Interviewer: The target is a glutaredoxin from Eubacteriales: MKTVIMFITSWCPYCKQAFSFMEEVKKENPKYEDIEIKIVDEEREPDIAKQYDYYYVPTYYVDGVKVHEGVPSKDIVRKVFEKACS

The starting binder is a nanobody: QVQLVESGGGLVQAGDSLRVSCAGSGFTFDDYAMGWFRQAPGKEREFVASIYPLGLRFYADSVRGRFTISRDNAESMMYLQMNSLKPEDTAVYYCAAIDADNILVPYDDAYDYWGQGTQVTVSS

Computed backbone of the complex, before any changes:
């Protein structure tokens, strides 16, 4: 199981939507149940966020590789979670 | 009348495990995100873990890999399994609840309802 890192800001509506999508996608498929998502809030941890190459939130990295940046969807979350399981 | 009641705190040795529980009443438990926060003497209250209605979970880095949050919606219960306890985990542990429609991020302490806390003490 690879590490998923999600970059957010605490006031971002797309980030809130992404949390809802992640919950729904985990409910749909038990193989995702144990995926752990590390949250990096760029305002709380700017020194960590600066080490990654992104512009828009939410942004997902899996095992150090960017998988998605920007407006989320359930299909994007499935893609992220599949990469974490592969 | 919303109530959150923590239980299961106590005195343990470093390296031990402990399970704390939170019983919720007076609200539709399934509609709420739940969280554990803790406060050590002389320190600000800090986020420990949270769990969304369908089981999405998040952890503070200081407890990741050692603590497991869970919930039983049928029984209106939330749990925190604390393994490999360290003296630094000594704190009052608080259960908190927020309507899932109103949560912005998992670690924000702007929860609507709070329990009175249960003391966890880890001796070396």
């Amino acid at each position: 199981m690879k590490t998923v890192i999600m970059f957010i800001t605490s006031w971002c509506p797309y980030c809130k939507q992404a949390f809802s999508f992640m919950e729904e996608v985990k409910k749909e498929n038990p193989k995702y149940e144990d995926i752990e998502i590390k949250i990096v809030d760029e305002e709380r941890e700017p020194d960590i966020a600066k080490q990654y190459d992104y512009y828009y939130v939410p942004t997902y990295y899996v095992d150090g590789v960017k998988v998605h940046e920007g407006v989320p969807s359930k299909d994007i979350v499935r893609k992220v979670f599949e990469k974490a399981c592969s | 009348q919303v109530q959150l009641v923590e239980s299961g705190g106590g005195l343990v040795q470093a390296g031990d495990s402990l399970r704390v529980s939170c019983a919720g009443s007076g609200f539709t438990f399934d509609d709420y995100a739940m969280g554990w926060f803790r406060q050590a003497p002389g320190k600000e209250r800090e986020f420990v873990a949270s769990i969304y209605p369908l089981g999405l979970r998040f952890y503070a880095d200081s407890v990741r890999g050692r603590f497991t949050i869970s919930r039983d919606n049928a029984e209106s219960m939330m749990y925190l399994q604390m393994n490999s306890l360290k003296p630094e985990d000594t704190a009052v542990y608080y259960c908190a609840a927020i309507d899932a429609d109103n949560i912005l991020v998992p670690y924000d302490d702007a929860y609507d309802y709070w329990g009175q806390g249960t003391q966890v003490t880890v001796s070396s």

With residues numbered sequentially along each chain, how does it sit?

Designer: Every structure and outcome here is computed by a model, and none is measured at the bench. The binder's CDR2 lies against a target helix and strand: Y52 and L56 meet the target's F19 and E23, and F58 meets F19, I37 and I39. In CDR3, V105 touches the target's I8 and S10, P106 touches F19, and Y107 reaches I39, D41 and R44. The binder's R57, D61 and R64 form salt bridges with E33, K38 and E36, respectively.

Interviewer: How does a candidate with R57M, F58L, P106S and Y107R fare?

Designer: It scores far below the starting design. M57 loses the salt bridge to the target's E33, L58 keeps only I39, and S106 leaves F19. R107 gives up a hydrogen bond to D41 and puts positive charge beside the target's R44. Repulsion and lost packing could both contribute.

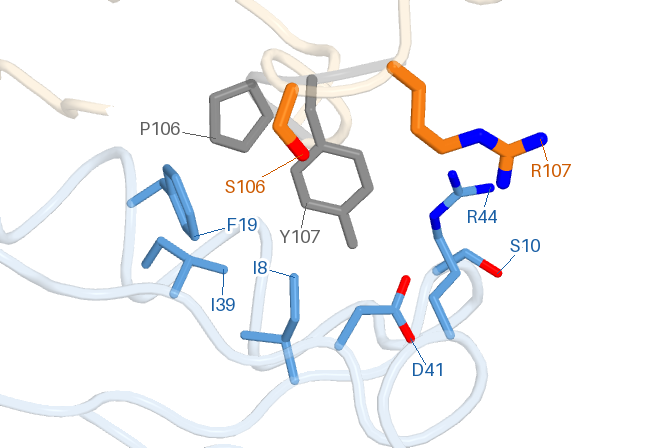
Y107R and P106S near the target's F19, D41 and R44, with old side chains gray, new ones orange and target residues blue. Throughout, dashed lines are the polar contacts of just the one model drawn; only those that persist from model to model count as bonds in the text.

Interviewer: What about Y107F alone?

Designer: It scores about level with the start, which remains the running best. Phenylalanine lacks the hydroxyl, and the hydrogen bond to the target's D41 goes. The ring still meets I39, D41 and R44 and adds I8, so in this pose packing seems to be enough.

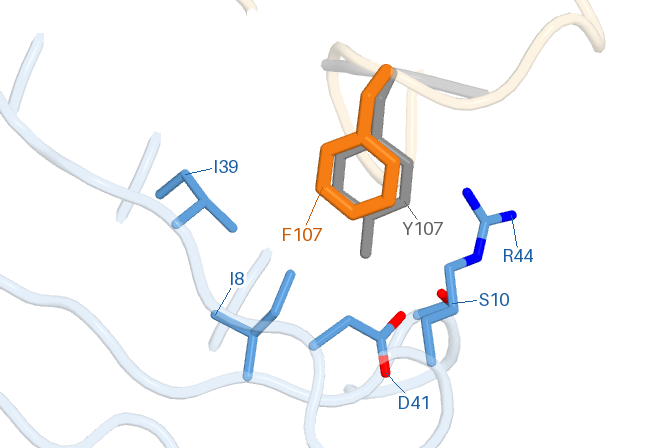
Y107F with the target's I8, I39, D41 and R44.

Interviewer: And L54F, G55N, R57F and Y107I together?

Designer: There is no real change. The backbone hydrogen bonds from binder positions 54 and 55 to the target's E23 disappear, as does the E33 salt bridge. Instead, F54 meets K27, N55 bonds to K26 and E33, and F57 lies along D34 to E36. I107 keeps I39 and makes a backbone hydrogen bond with R44. Gains may offset losses.

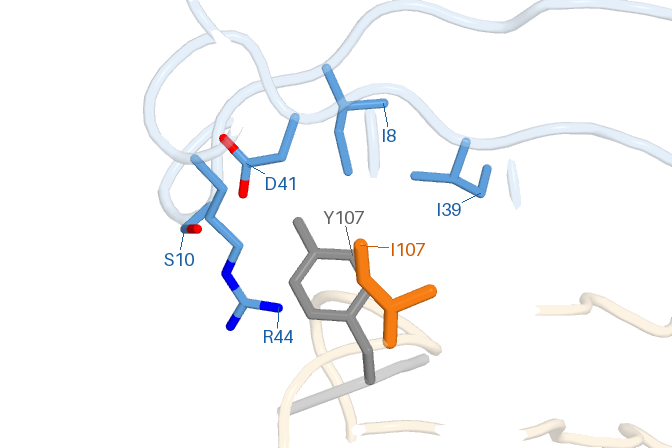
Y107I with the target's I39, D41 and R44.

Interviewer: What does F58Y do?

Designer: That candidate scores below the running best. The ring still meets the target's F19, I37 and I39, but the binder's L56 loses F19 and D101 loses its backbone hydrogen bond to K16. My inference is that a hydroxyl fits poorly in this nonpolar patch.

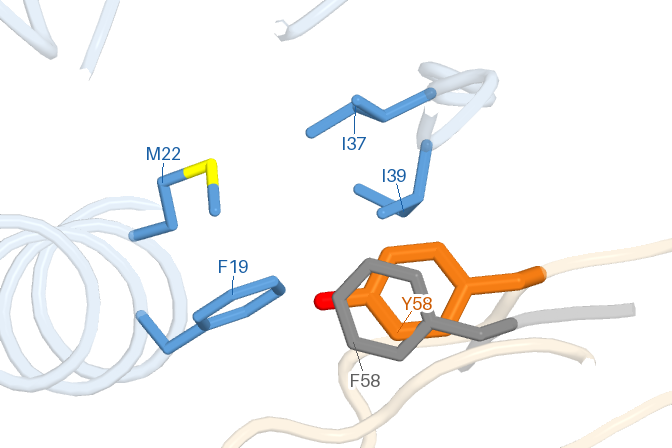
F58Y with the target's F19, M22, I37 and I39.

Interviewer: Suppose the substitutions are R57K, F58L, L104I and Y107I.

Designer: The result is roughly a tie. K57 drops the salt bridge to the target's E33, and L58 keeps F19 and I39 but not I37. I104 rests against W11 and K16, where leucine made only glancing contact, and I107 again holds I39 and R44. That salt bridge appears dispensable, at least in this combination.

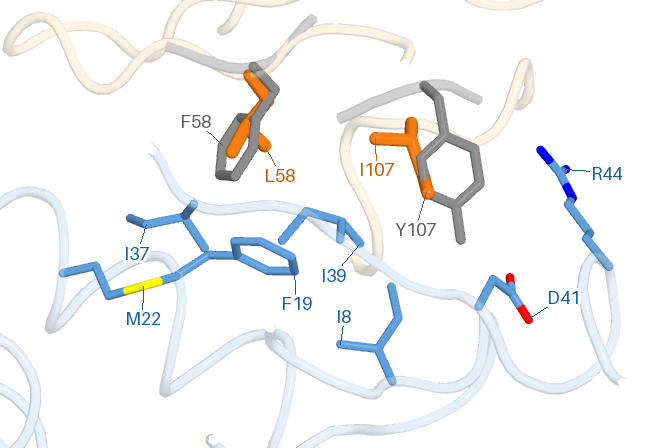
Y107I and F58L with the target's F19, I39, D41 and R44.

Interviewer: How about F58M, N102Y, L104V and Y107Q?

Designer: This one scores below the running best. The binder shifts, and both M58 and P106 lose the target's F19. Q107 retains only R44, Y102 finds no stable partner, and V104 merely grazes the surface. Thinner coverage of F19 and I39 may matter, but I can't single out one substitution.

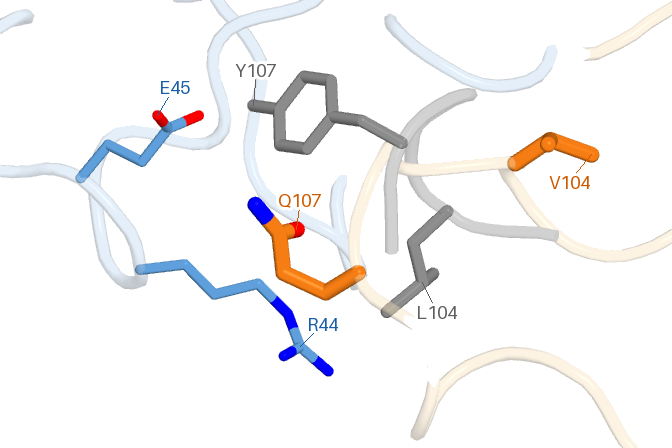
Y107Q and L104V with the target's R44 and E45, the old binder laid onto the new pose.

Interviewer: What happens with Y52D?

Designer: It falls far below, and the model can no longer place the binder reliably. Tyrosine lies against the target's F19 and E23. Aspartate would remove that nonpolar surface and bring negative charge toward a glutamate, which plausibly explains the drop.

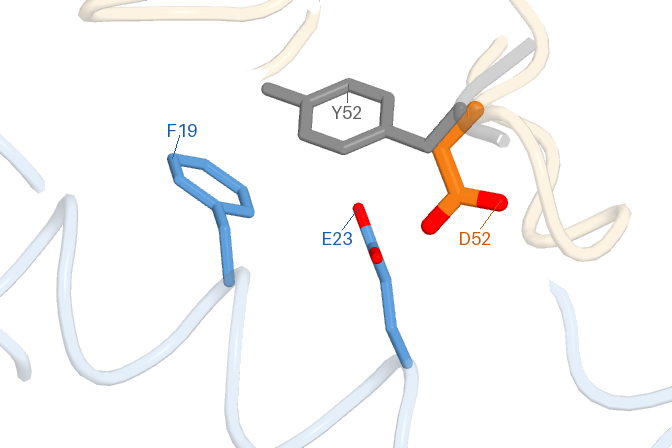
Y52D with the target's F19 and E23.

Interviewer: And L104T?

Designer: It scores much the same as the running best. Leucine only brushes the target's S10, K16 and F19, while threonine settles against S10 and K16. In this pose the position seems to contribute little either way.

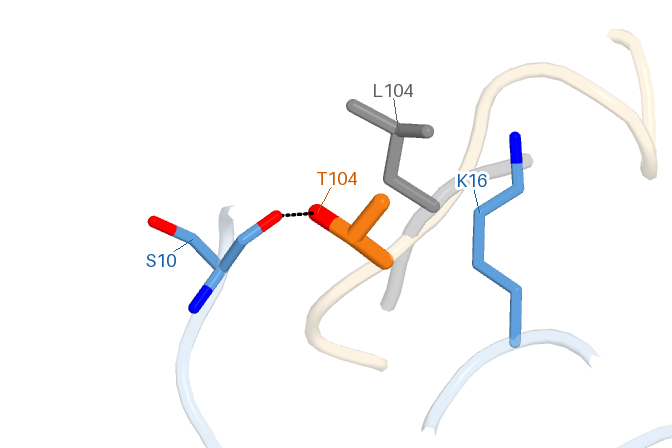
L104T with the target's S10 and K16.

Interviewer: Where does L56F land?

Designer: Below the running best. The ring keeps the target's M22, E23 and K26 and adds I37, F81 and a backbone hydrogen bond to E23. However, it loses F19, and the binder's R64 no longer rests against E36. The extra bulk may disturb the fit despite reaching more residues.

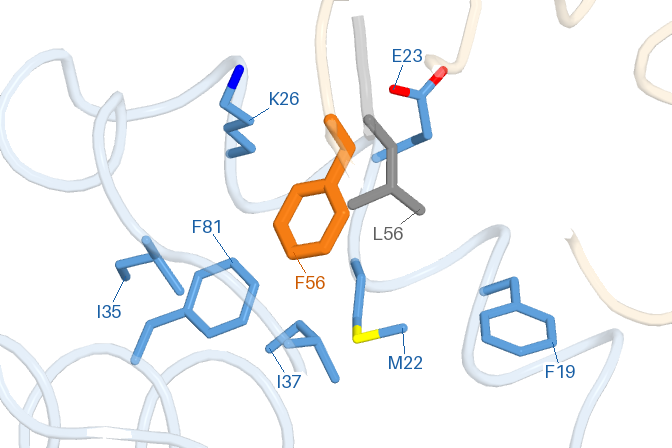
L56F with the target's F19, M22, E23, K26, I37 and F81.

Interviewer: Take P53T, L54P, D101L and Y107I.

Designer: That candidate scores far below, with no dependable placement from which to read new contacts. In the running best, the backbones of L54 and D101 hydrogen-bond to the target's E23 and K16. Proline has no backbone NH to donate, so L54P is a reasonable suspect, though it isn't isolated.

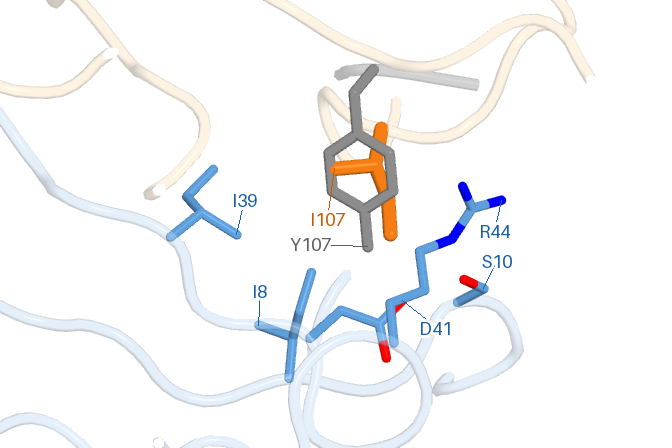
Y107I with the target's I39, D41 and R44.

Interviewer: What about Y107A?

Designer: Alanine scores below tyrosine. It touches only the target's R44, giving up I39 and D41, and the binder's L56 and P106 both lose F19. Since phenylalanine holds level, the missing bulk is a likelier cause than the missing hydroxyl.

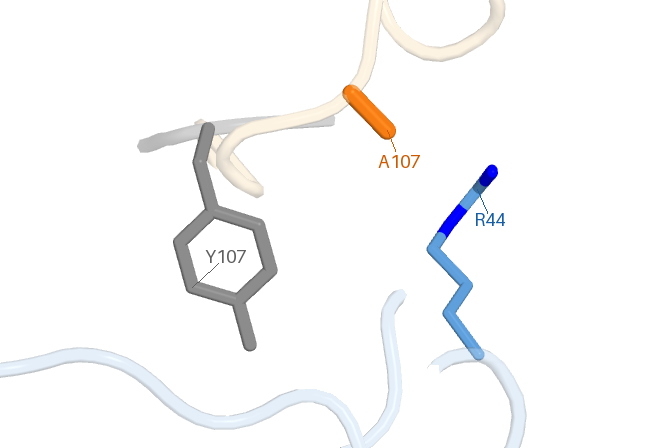
Y107A with the target's R44, the old binder laid onto the new pose.

Interviewer: How do Y52L, G55W, I103P and V105I do together?

Designer: They score above the start, and this candidate becomes the running best. L52 keeps the target's F19 and E23, and W55 keeps the backbone bond to E23. The binder shifts, and P103 nestles against I8, C15 and F19, where isoleucine only skimmed K16. I105 moves from I8 and S10 onto F19, which L56 and F58 now leave. The binder's L104 gains D41 and R44, and Y107 gains E45. A better seated CDR3 may explain the gain, though no single substitution can take the credit.

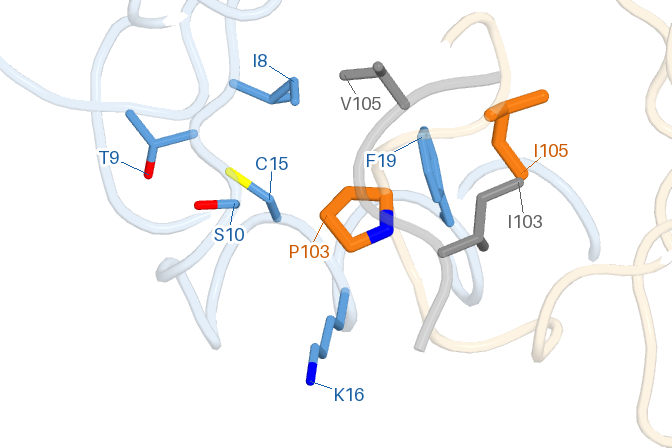
I103P and V105I with the target's I8, S10, C15 and F19, the old binder laid onto the new pose.

Interviewer: What does Y107F do on this background?

Designer: Here it scores below the running best. In the shifted pose, tyrosine hydrogen-bonds to the target's E45 and the backbone of D41. Phenylalanine keeps the packing against D41, R44 and E45 but makes neither bond. The hydroxyl's value evidently depends on the pose.

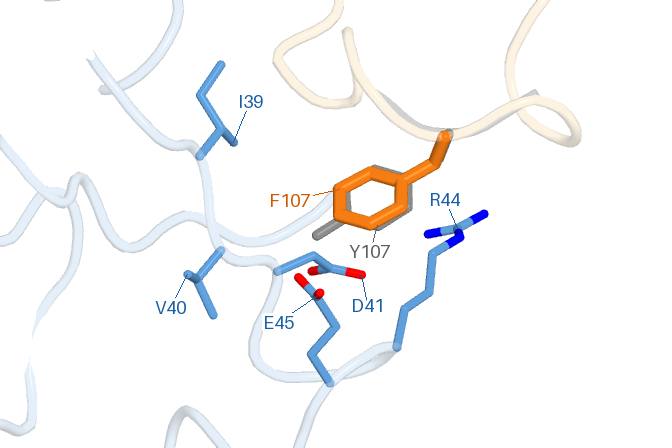
Y107F with the target's D41, R44 and E45.

Interviewer: And W55G, restoring the original residue?

Designer: It scores above the tryptophan version and takes over as the running best, with Y52L, I103P and V105I carried forward. Both residues make the same backbone hydrogen bond to the target's E23, so the contacts don't explain the gain. Glycine may simply suit the loop's shape.

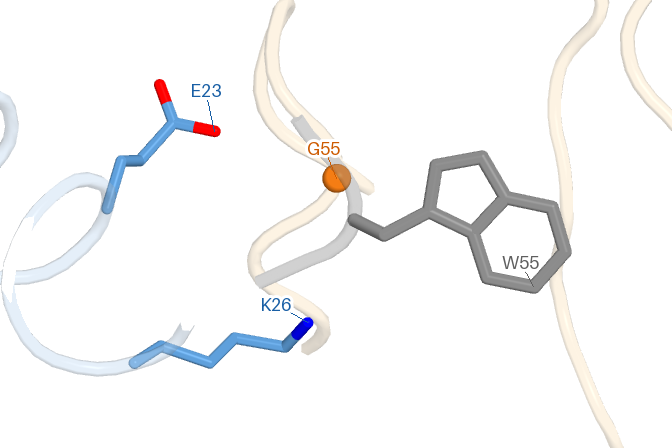
W55G with the target's E23 and K26.

Interviewer: How does P53Y compare?

Designer: It comes in below the running best. Proline and tyrosine both make only marginal contact with the target's E23, so the interface offers no clear reason. A large ring might be awkward for the loop itself.

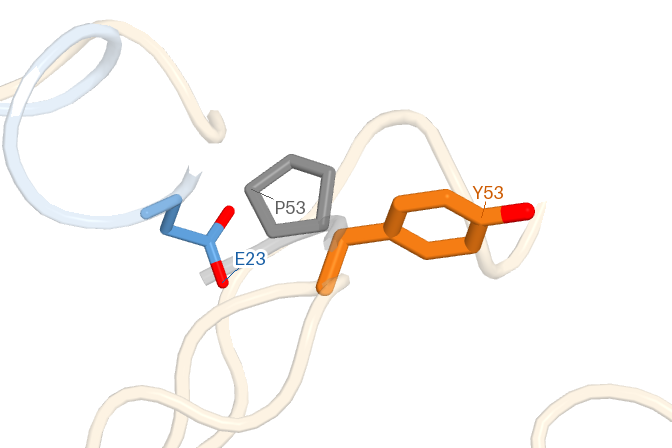
P53Y with the target's E23.

Interviewer: And P53T?

Designer: That scores about even, and proline stays. Threonine, too, hardly reaches the target's E23. The position apparently tolerates another compact residue without needing proline's rigidity.

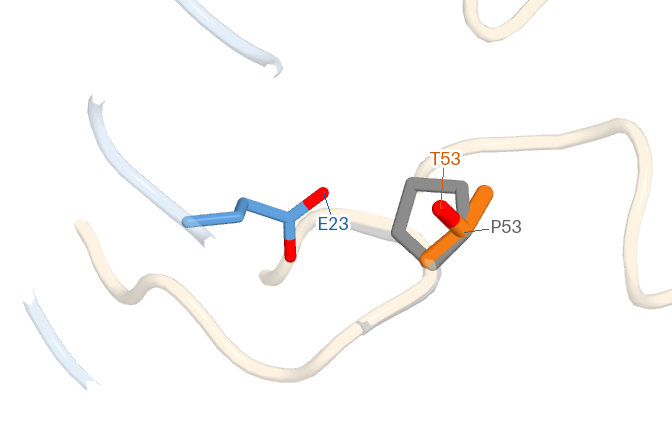
P53T with the target's E23.

Interviewer: What of L52K, P53K, L54Y and P103I?

Designer: The candidate scores far below the running best. K52 still meets the target's F19 and E23, K53 makes a backbone bond to E23, and Y54 adds K27, but the binder's G55 and L56 lose their backbone bonds to E23. I103 keeps C15 and F19 while trading I8 for S10 and K16. Lysines might seem natural partners for a glutamate, yet this combination appears to upset the loop's hold on it.

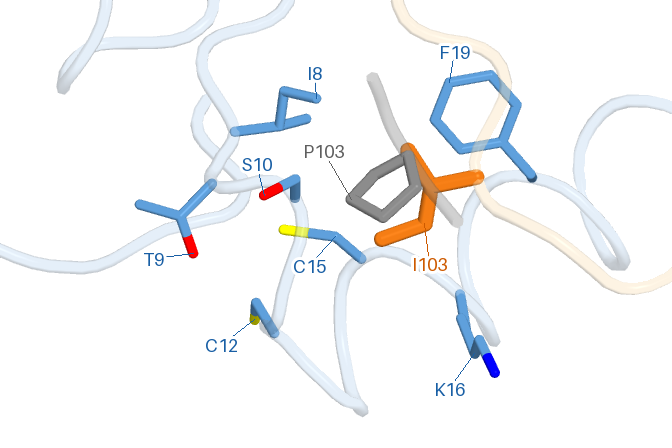
P103I with the target's I8, S10, C15, K16 and F19.

Interviewer: And L54I, L56M, I105L and D109Y?

Designer: These score far below as well, and the model settles on no convincing arrangement. They alter the binder's contacts with the target's E23, M22 and F19 all at once, and remove D109's salt bridge to R44. Three substitutions look conservative, but their effect can't be separated from that of the lost charge.

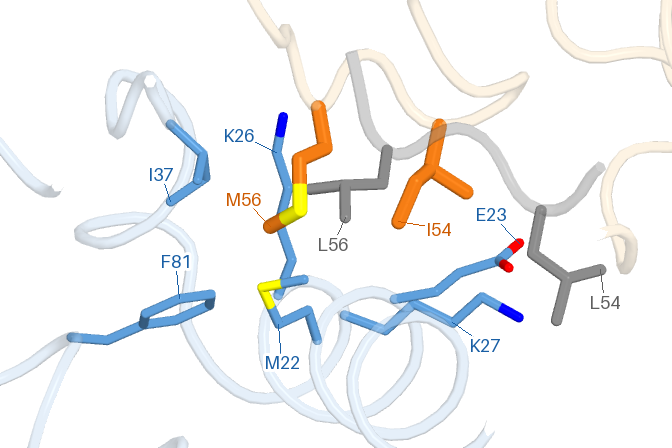
L56M and L54I with the target's M22, E23, K26 and I37.

Interviewer: Which design is best overall?

Designer: The one with Y52L, I103P and V105I, which scores far above the start and has a confidently predicted interface: QVQLVESGGGLVQAGDSLRVSCAGSGFTFDDYAMGWFRQAPGKEREFVASILPLGLRFYADSVRGRFTISRDNAESMMYLQMNSLKPEDTAVYYCAAIDADNPLIPYDDAYDYWGQGTQVTVSS

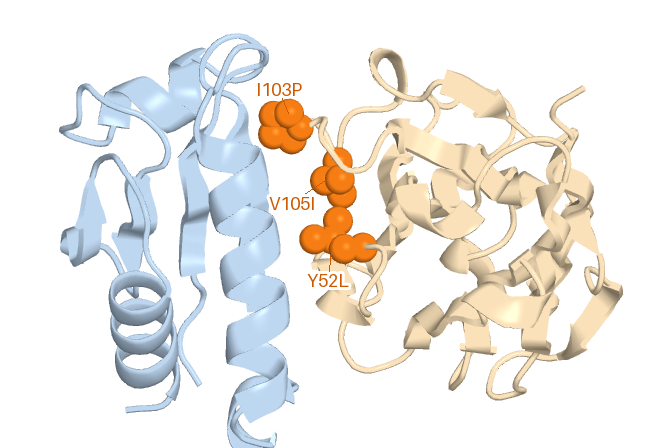
The whole final complex, target pale blue and binder pale orange, with side chains that differ from the start as orange spheres.

Interviewer: So what does this target want from a binder?

Designer: The predictions favor nonpolar side chains around the target's F19, supplied by the binder's L52, P103 and I105, with P103 also reaching I8 and C15. They favor leucine at 56 against M22 and I37, and phenylalanine at 58 against I37 and I39. CDR2 holds the target's E23 through backbone hydrogen bonds from positions 54 to 56, and does well with a compact residue at 53 and glycine at 55.

In the final pose, position 107 calls for tyrosine, which bonds to the target's D41 and E45. Salt bridges surround this core, from the binder's R57, D61, R64, D101 and D109 to E33, K38, E36, K16 and R44, respectively, though none is tested alone.

The predictions argue against aspartate at 52, large aromatic rings at 53, 55 or 56, a hydroxyl on the ring at 58, and trimming 107 to alanine. More tentatively, because they appear only in combinations, they also disfavor lysines at 52 and 53, proline at 54, and positive charge beside the target's R44.